A leucine near the end of a helix, flanked by an alanine and an isoleucine and followed closely by a loop glutamate, is a landmark on the surface considered here. The target is an HTH cro/C1-type domain-containing protein, and the binder is a nanobody, numbered sequentially along its chain. Structures and effects on binding all come from computation, so they are plausible estimates and none has been measured.

Target sequence: MRKKEDKYDFRAFGLAIKEARLKRGLTREQVGALIEIDPRYLTNIENKGQHPSIQVLYDLVSLLHVSVDEFFLPANNLVKSTRRLQIEKYMDSFTDKELSLMETLASGINEARNIED

Starting nanobody: EVQLVESGGGLVQAGDSLRLSCTASGRVLGIKHGAWFRQAPGKEREFVSVINPRSGSTDYADSVRGRFSISADSAKNTVYLQMNSLKPEDTAVYYCAVRVVVRSPRTGRDIAQFHWGQGTQVTVSS

The predicted pose of the binder on its target:
């Protein structure tokens, strides 16, 4: 077990959970009902950096659509081209069917790129 | 492998009623909690209602309290939303969210998983 001072600081994640909950019009009691946790435990997660169990982490990010990558993967200085950013913005407005078509296209490009003469 | 299928949406007039259904299919052993959310164009997906089928406990967003009623049929793995006295402000895509019990293929244990439906459009004209 890690010492307390060596543990990840969940306070930024907790704040994101709180903001996502409030934007969706959910009380802590309603979240607790949906994922079967005590609302006081959720208060501690949101406000006091309480470390959630893996199950509670999964349930919260799944319910509230909070990015796992933002908090638990190091942010690298990946320089994204303007073209890449514009494509990402277009995809934000796509339906699931349109995203499926994009996935098919991307898969086809990848396979064509891997074909060697 | 678990799929949620919403149905019952459509175009209606203000004051009308609609009943939405959300059925969990696949290797689902049961449902623990059911909820409805909605997303109007340009807005965040917002909470509408929740039910615990075992206890019968329900809760609602203030904007729909008294007009909407959530229920569940545990034998059919189905959650319902009865929407009465519909207003144009209720126009949105409605999503069900269900916490289902499945048998984990990796461990053989029963686990609870949270799943979202694909959404059903409800349009209320004045």
């Amino acid at each position: 077990m890690r010492k307390k001072e060596d543990k990840y600081d969940f306070r930024a994640f907790g704040l994101a959970i709180k903001e996502a909950r409030l934007k969706r019009g959910l009380t802590r009691e309603q979240v607790g009902a949906l994922i079967e946790i005590d609302p006081r435990y959720l208060t501690n997660i949101e406000n006091k950096g309480q470390h959630p169990s893996i199950q509670v982490l999964y349930d919260l990010v799944s319910l509230l659509h909070v990015s796992v990558d933002e908090f638990f993967l190091p942010a690298n200085n990946l320089v994204k081209s303007t073209r890449r950013l514009q494509i990402e913005k277009y995809m934000d407005s796509f339906t699931d069917k349109e995203l499926s078509l994009m996935e098919t296209l991307a898969s086809g490009i990848n396979e064509a790129r891997n074909i060697e003469d | 492998e678990v799929q949620l299928v919403e149905s019952g949406g459509g175009l209606v007039q203000a004051g009308d009623s609609l009943r939405l259904s959300c059925t969990a299919s696949g290797r689902v052993l049961g449902i623990k909690h059911g909820a409805w959310f909605r997303q109007a164009p340009g807005k965040e997906r917002e909470f509408v209602s929740v039910i615990n089928p075992r206890s019968g406990s329900t809760d609602y967003a203030d904007s729909v309290r008294g007009r909407f009623s959530i229920s569940a049929d545990s034998a059919k793995n189905t959650v319902y939303l009865q929407m009465n006295s519909l207003k144009p402000e209720d126009t949105a895509v409605y999503y069900c969210a269900v916490r289902v019990v499945v048998r984990s293929p990796r461990t053989g244990r029963d686990i609870a998983q949270f799943h979202w439906g694909q959404g059903t459009q409800v349009t209320v004209s004045s």

The starting nanobody, for which no reliable bound position is predicted, serves as the first working design.

The K32G/F114S design is predicted to destabilize binding. It strips a charge from CDR1 and an aromatic ring from CDR3. Neither it nor its parent has a dependable pose, so no contact explains the decline.

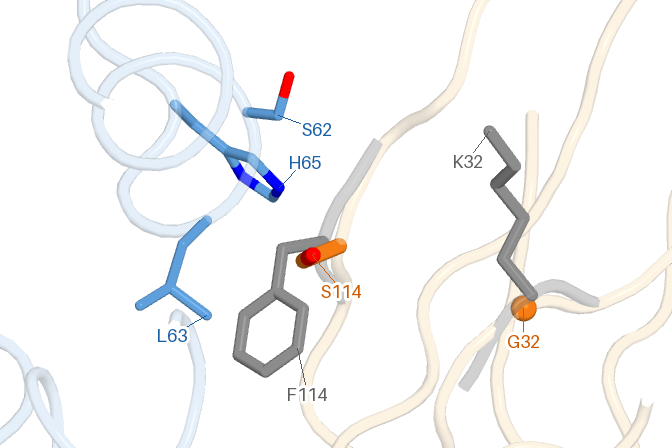
K32G/F114S near target Ser62, Leu63 and His65, with the old binder laid onto the new pose, old side chains gray, new ones orange and target residues blue. Dashes in these pictures mark polar contacts in a single prediction; the discussion ignores those that don't recur across predictions.

The F114V variant is expected to engage the target less strongly than the working design. Valine keeps this position hydrophobic but has a shorter reach than phenylalanine. The pose remains uncertain.

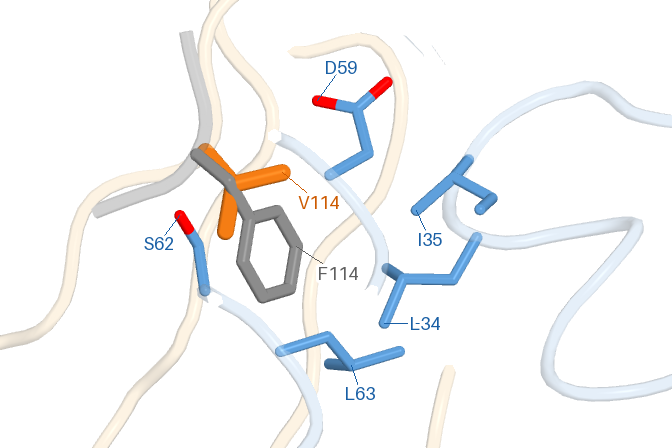
F114V with target Leu34, Ile35, Asp59, Ser62 and Leu63.

Predicted affinity for D59G goes down. The substitution removes a CDR2 carboxylate and adds backbone flexibility, but without a settled pose the cause is unclear.

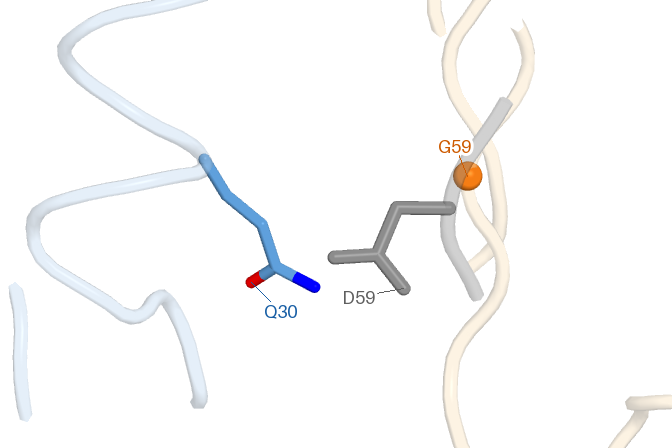
Binder substitution D59G beside target Gln30.

For D59R/F114Y, the computed verdict is weaker binding. The design reverses that CDR2 charge and adds a hydroxyl to the CDR3 ring. Placement is still unreliable, and the two effects cannot be separated.

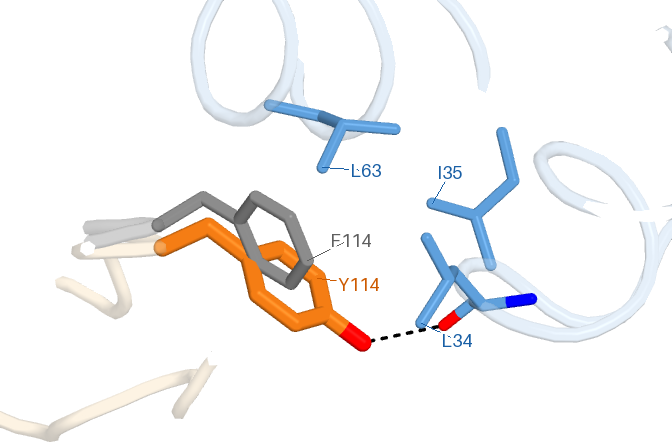
F114Y near target Leu34, Ile35 and Leu63, with the old binder laid onto the new pose.

With F114H, the binder is modelled as holding the target less firmly. Histidine offers a smaller, more polar ring, and again there are no trustworthy contacts to interpret.

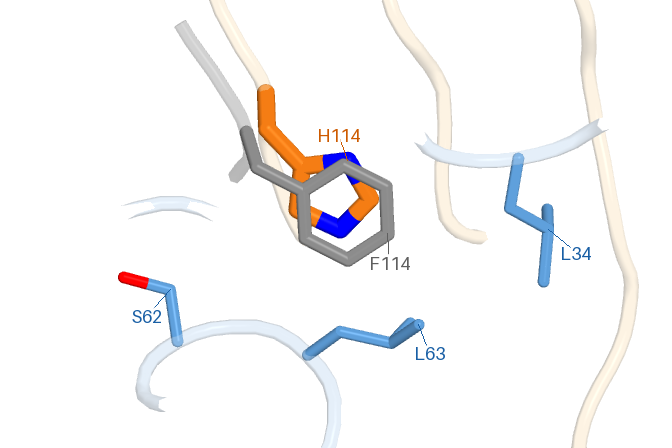
F114H with target Leu34, Ser62 and Leu63.

Expected affinity falls with R99E. This CDR3 position turns from positive to negative, which may be unwelcome near the target's acidic Glu36 and Asp59, although the pose is too uncertain to show it.

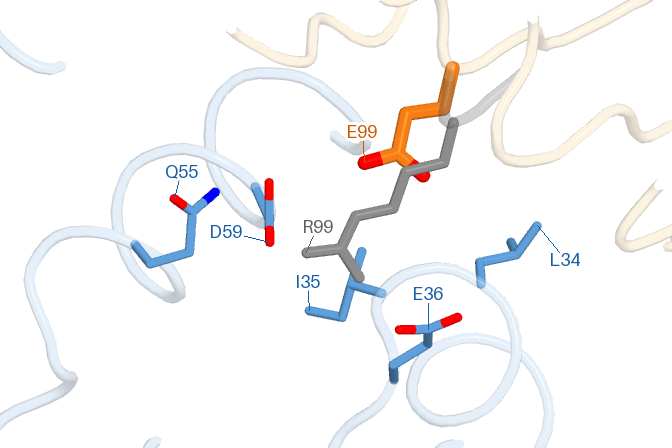
R99E with target Leu34, Ile35, Glu36, Gln55 and Asp59.

The R99K/A112K design is predicted to be about neutral for binding, though it does adopt a defined pose. In CDR3, Lys99 hydrogen-bonds to the backbone of target Ile35 and forms a salt bridge with target Asp59, while Lys112 pairs with target Glu36. These complementary charges bring no clear advantage, and the starting sequence remains the working design.

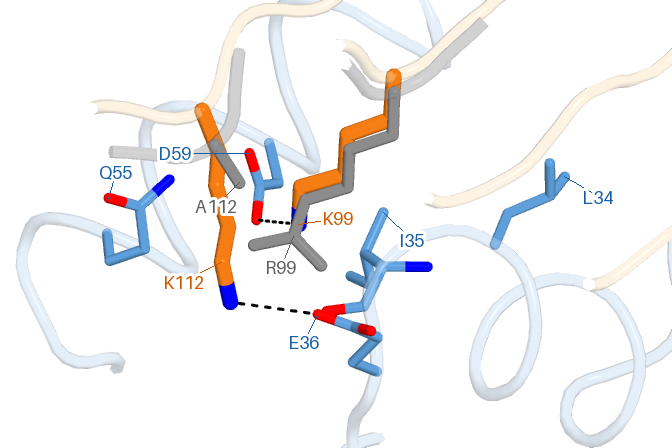
R99K/A112K with target Leu34, Ile35, Glu36, Gln55 and Asp59.

The H33S/R54E variant is predicted to engage the target far more strongly, and it becomes the working design. Where the parent had no dependable pose, Ser33 in CDR1 now rests against target Leu34 and hydrogen-bonds to its backbone. Glu54 in CDR2 makes no lasting contact. A small hydroxyl-bearing side chain plausibly lets CDR1 approach the helix closely, but the substitutions arrive together and neither can take sole credit.

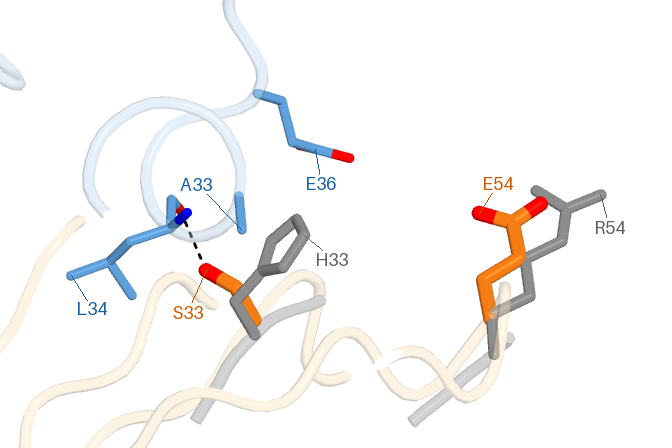
H33S/R54E with target Ala33, Leu34 and Glu36.

Predicted affinity for S33Y/G34Y drops sharply. Binder Ser33 had bonded to the backbone of target Leu34, while binder Gly34 had no steady partner. With tyrosines at both positions the defined pose disappears, perhaps because the rings crowd the interface or distort CDR1.

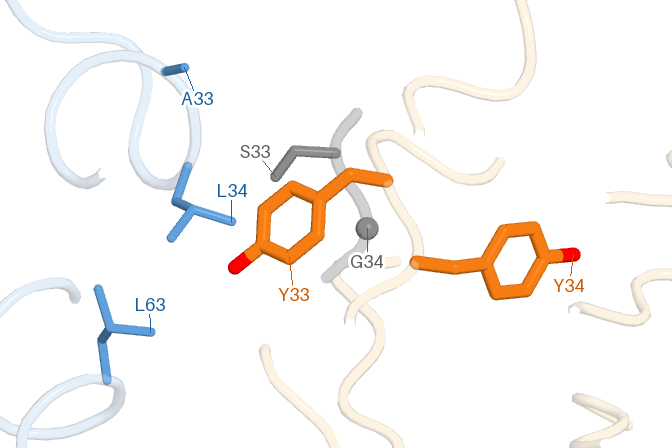
Binder substitutions S33Y/G34Y with target Ala33, Leu34 and Leu63.

R99N is computed to be strongly destabilizing for binding. In the working design, binder Arg99 lies against target Ile35 and Asp59 and forms salt bridges with target Glu36 and Asp59. The shorter, neutral asparagine offers only a hydrogen bond to the backbone of target Leu34. Elsewhere, binder Val50 leaves target Ala33, and binder Phe114 loses its backbone hydrogen bond to target Tyr58. A long, positive side chain here seems to steady the wider interface.

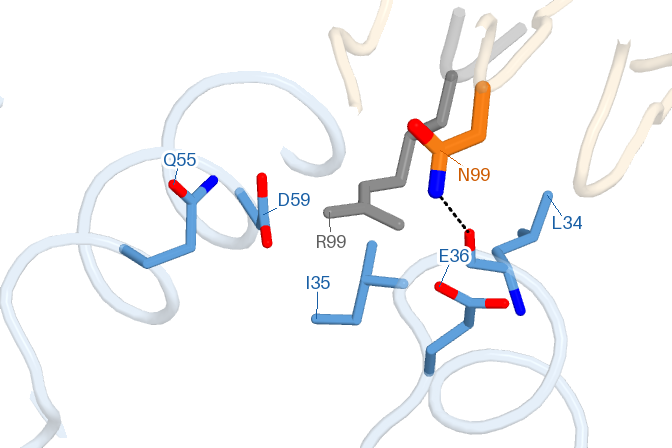
R99N with target Leu34, Ile35, Glu36, Gln55 and Asp59.

The K32Y/R99L variant is expected to bind much less strongly than the working design. Binder Lys32 had leaned on target Glu36 and paired with its charge, and binder Arg99 had bridged that glutamate and target Asp59. Neither replacement can form a salt bridge, and the model no longer places the nanobody reliably. The lost charges are a likely cause, though their separate shares are unknown.

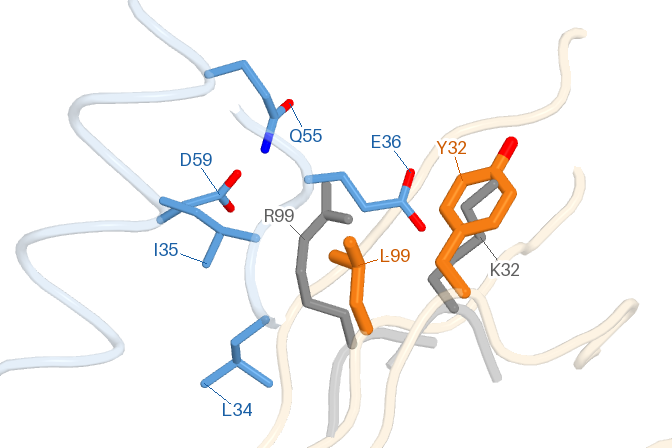
K32Y/R99L with target Leu34, Ile35, Glu36, Gln55 and Asp59.

Predicted affinity rises with Q113T, which is carried into the working design. This CDR3 residue only grazes target Tyr58, whether it is glutamine or threonine, but binder Arg99 gains contact with target Leu34. The benefit may be indirect, with the β-branched threonine adjusting how the loop sits.

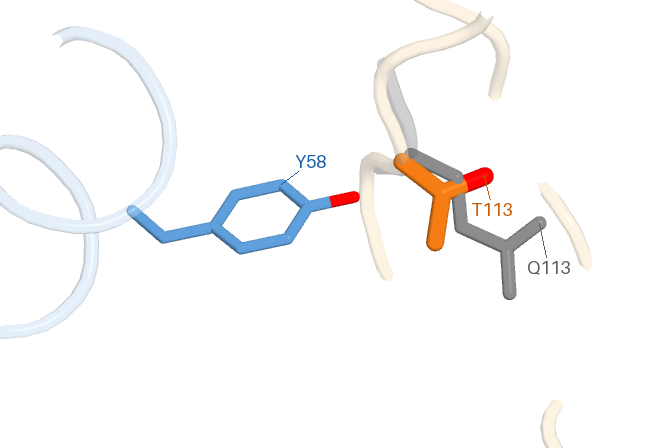
Q113T beside target Tyr58.

For A112N, the modelled effect on binding is roughly neutral. Alanine and asparagine both just brush target Gln55 and Tyr58, as suits a tolerant position at the edge of the interface. Binder Arg99 loses its contact with target Leu34 at no clear cost, and the working design keeps its alanine.

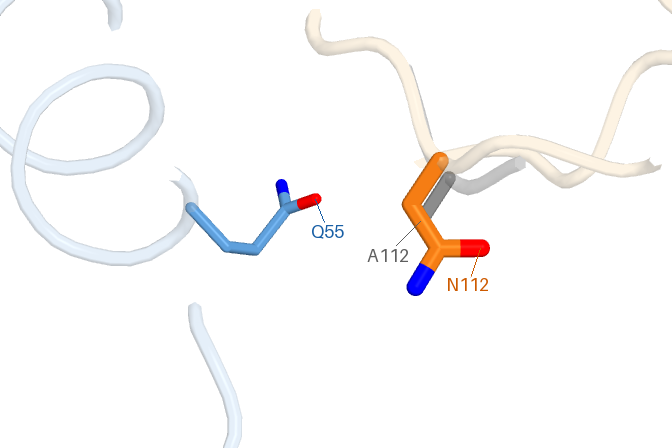
A112N beside target Gln55.

The F114Y variant of the working design is predicted to engage the target far less strongly. Binder Phe114 nestles among target Leu34, Tyr58, Ser62 and Leu63, and its backbone hydrogen-bonds to Tyr58. Tyrosine adds only a hydroxyl, yet no dependable pose survives. This largely nonpolar niche may lack either the room or a partner for that group.

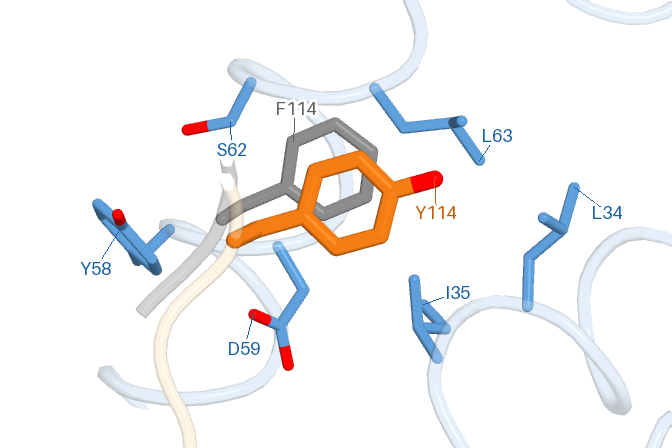
F114Y with target Leu34, Ile35, Tyr58, Asp59, Ser62 and Leu63.

Computed affinity for S33R/R99M falls steeply. Binder Arg33 still touches target Leu34, but trades serine's hydrogen bond for one to the backbone of target Ala33, and it forms a salt bridge with target Glu36. Binder Met99 keeps only the contact with target Ile35, giving up arginine's salt bridges. Binder Val50 also parts from target Ala33, and binder Phe114 from target Tyr58. A positive charge in CDR1 apparently cannot stand in for the one in CDR3, although the bulk of Arg33 may also contribute.

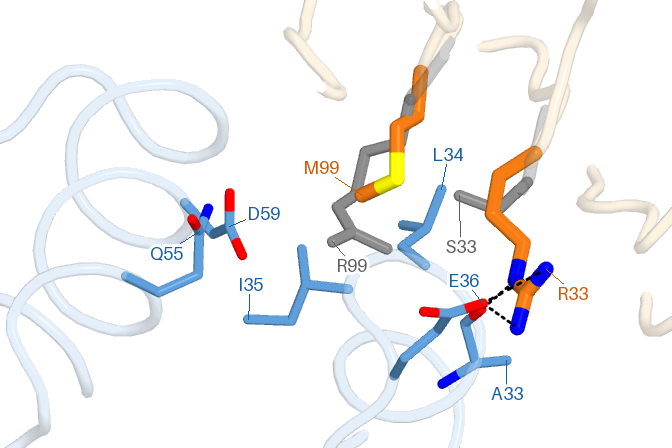
S33R/R99M with target Ala33, Leu34, Ile35, Glu36, Gln55 and Asp59.

The V50I/F114I design is predicted to destabilize binding. In CDR2, Ile50 covers target Ala33 and Leu34 as valine did. In CDR3, Ile114 keeps the backbone hydrogen bond to target Tyr58, but lies against target Asp59 and Ser62 and no longer reaches the leucines. Binder Phe37 and Arg99 also lose touch with target Leu34, and binder Lys32 sits less snugly on target Glu36. Poorer filling of the niche would fit the other substitutions of Phe114, but Ile50 cannot be cleared of a role.

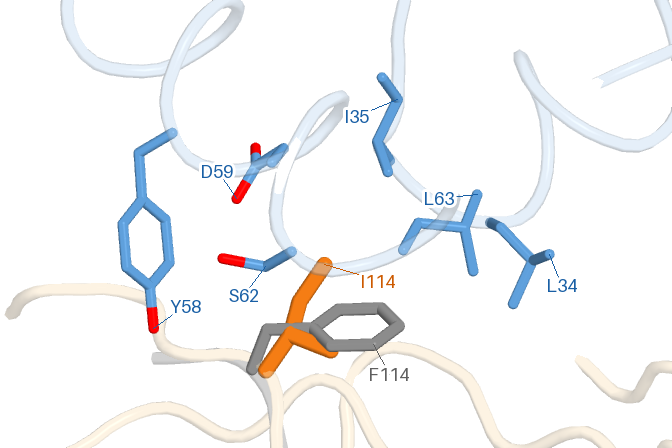
F114I with target Leu34, Ile35, Tyr58, Asp59, Ser62 and Leu63.

With S57T, the binder is expected to engage the target more strongly, and the substitution joins the working design. The CDR2 serine had no steady contact, whereas threonine lightly touches target Ala33. Binder Arg99 gains a hydrogen bond to the backbone of target Leu34. Against this, binder Glu54 comes near the like charge of target Glu36, and binder Lys32, Phe37 and Glu44 lose close contact with target Glu36, Leu34 and Lys23, respectively. Such mixed changes do not clearly explain the gain.

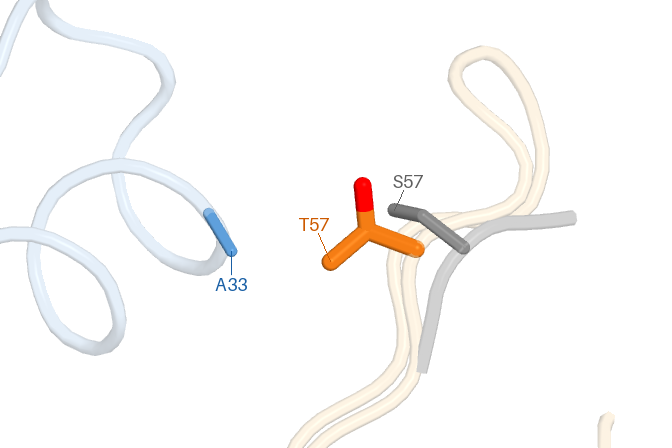
S57T beside target Ala33.

Predicted affinity for S33W goes down sharply. The serine that fitted against target Leu34 and bonded to its backbone gives way to a bulky indole, and the defined pose is lost. Because this substitution stands alone, it supports the inference from histidine, tyrosine and arginine that the position has little spare room.

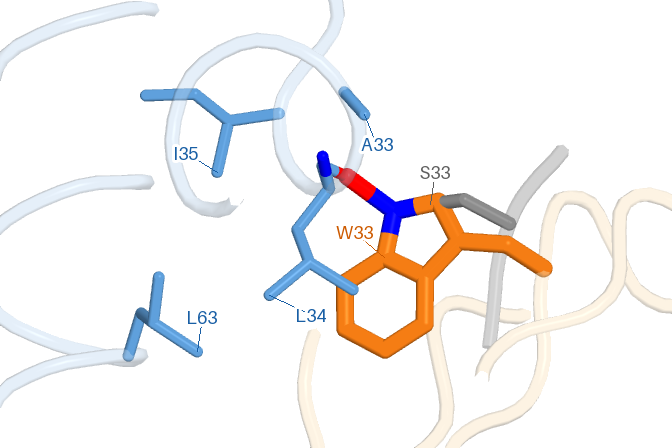
S33W with target Ala33, Leu34, Ile35 and Leu63.

The best design overall carries H33S/R54E/S57T/Q113T. It is predicted to bind far better than the starting nanobody, with a confidently modelled interface.

Final nanobody: EVQLVESGGGLVQAGDSLRLSCTASGRVLGIKSGAWFRQAPGKEREFVSVINPESGTTDYADSVRGRFSISADSAKNTVYLQMNSLKPEDTAVYYCAVRVVVRSPRTGRDIATFHWGQGTQVTVSS

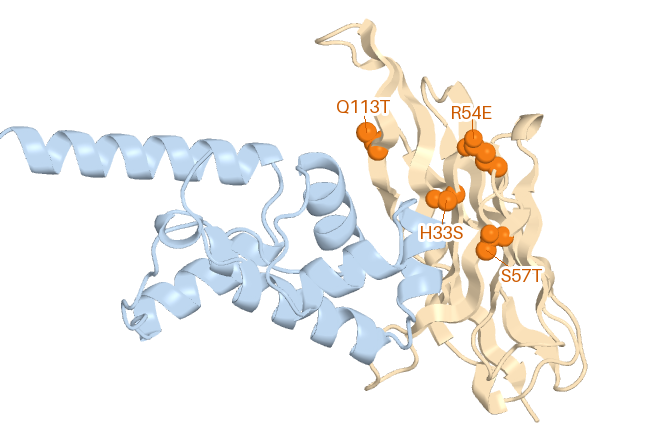
The final complex, with the target pale blue, the binder pale orange and side chains that differ from the start as orange spheres.

The predictions favor a binder that closes around target Leu34, using Ser33, Ala35, Val50 and Phe114. Binder position 33 appears to need a small side chain able to hydrogen-bond to the target backbone. Position 114 prefers phenylalanine, which spans target Leu34, Tyr58, Ser62 and Leu63. Position 99 calls for a long, positive side chain such as arginine to meet target Glu36 and Asp59, with binder Lys32 also pairing with the glutamate. Threonines are favored at the marginal binder positions 57 and 113.

Around this core, binder Asn52 hydrogen-bonds to target Ala33 and Glu36, and binder Asp59 to target Gln30. The framework's Phe37, Phe47 and Trp116, never varied here, cover target Leu26, Leu63 and His65 between them. The predictions argue against bulk at binder position 33, a neutral or acidic residue at 99, and a smaller or more polar replacement for the ring at 114.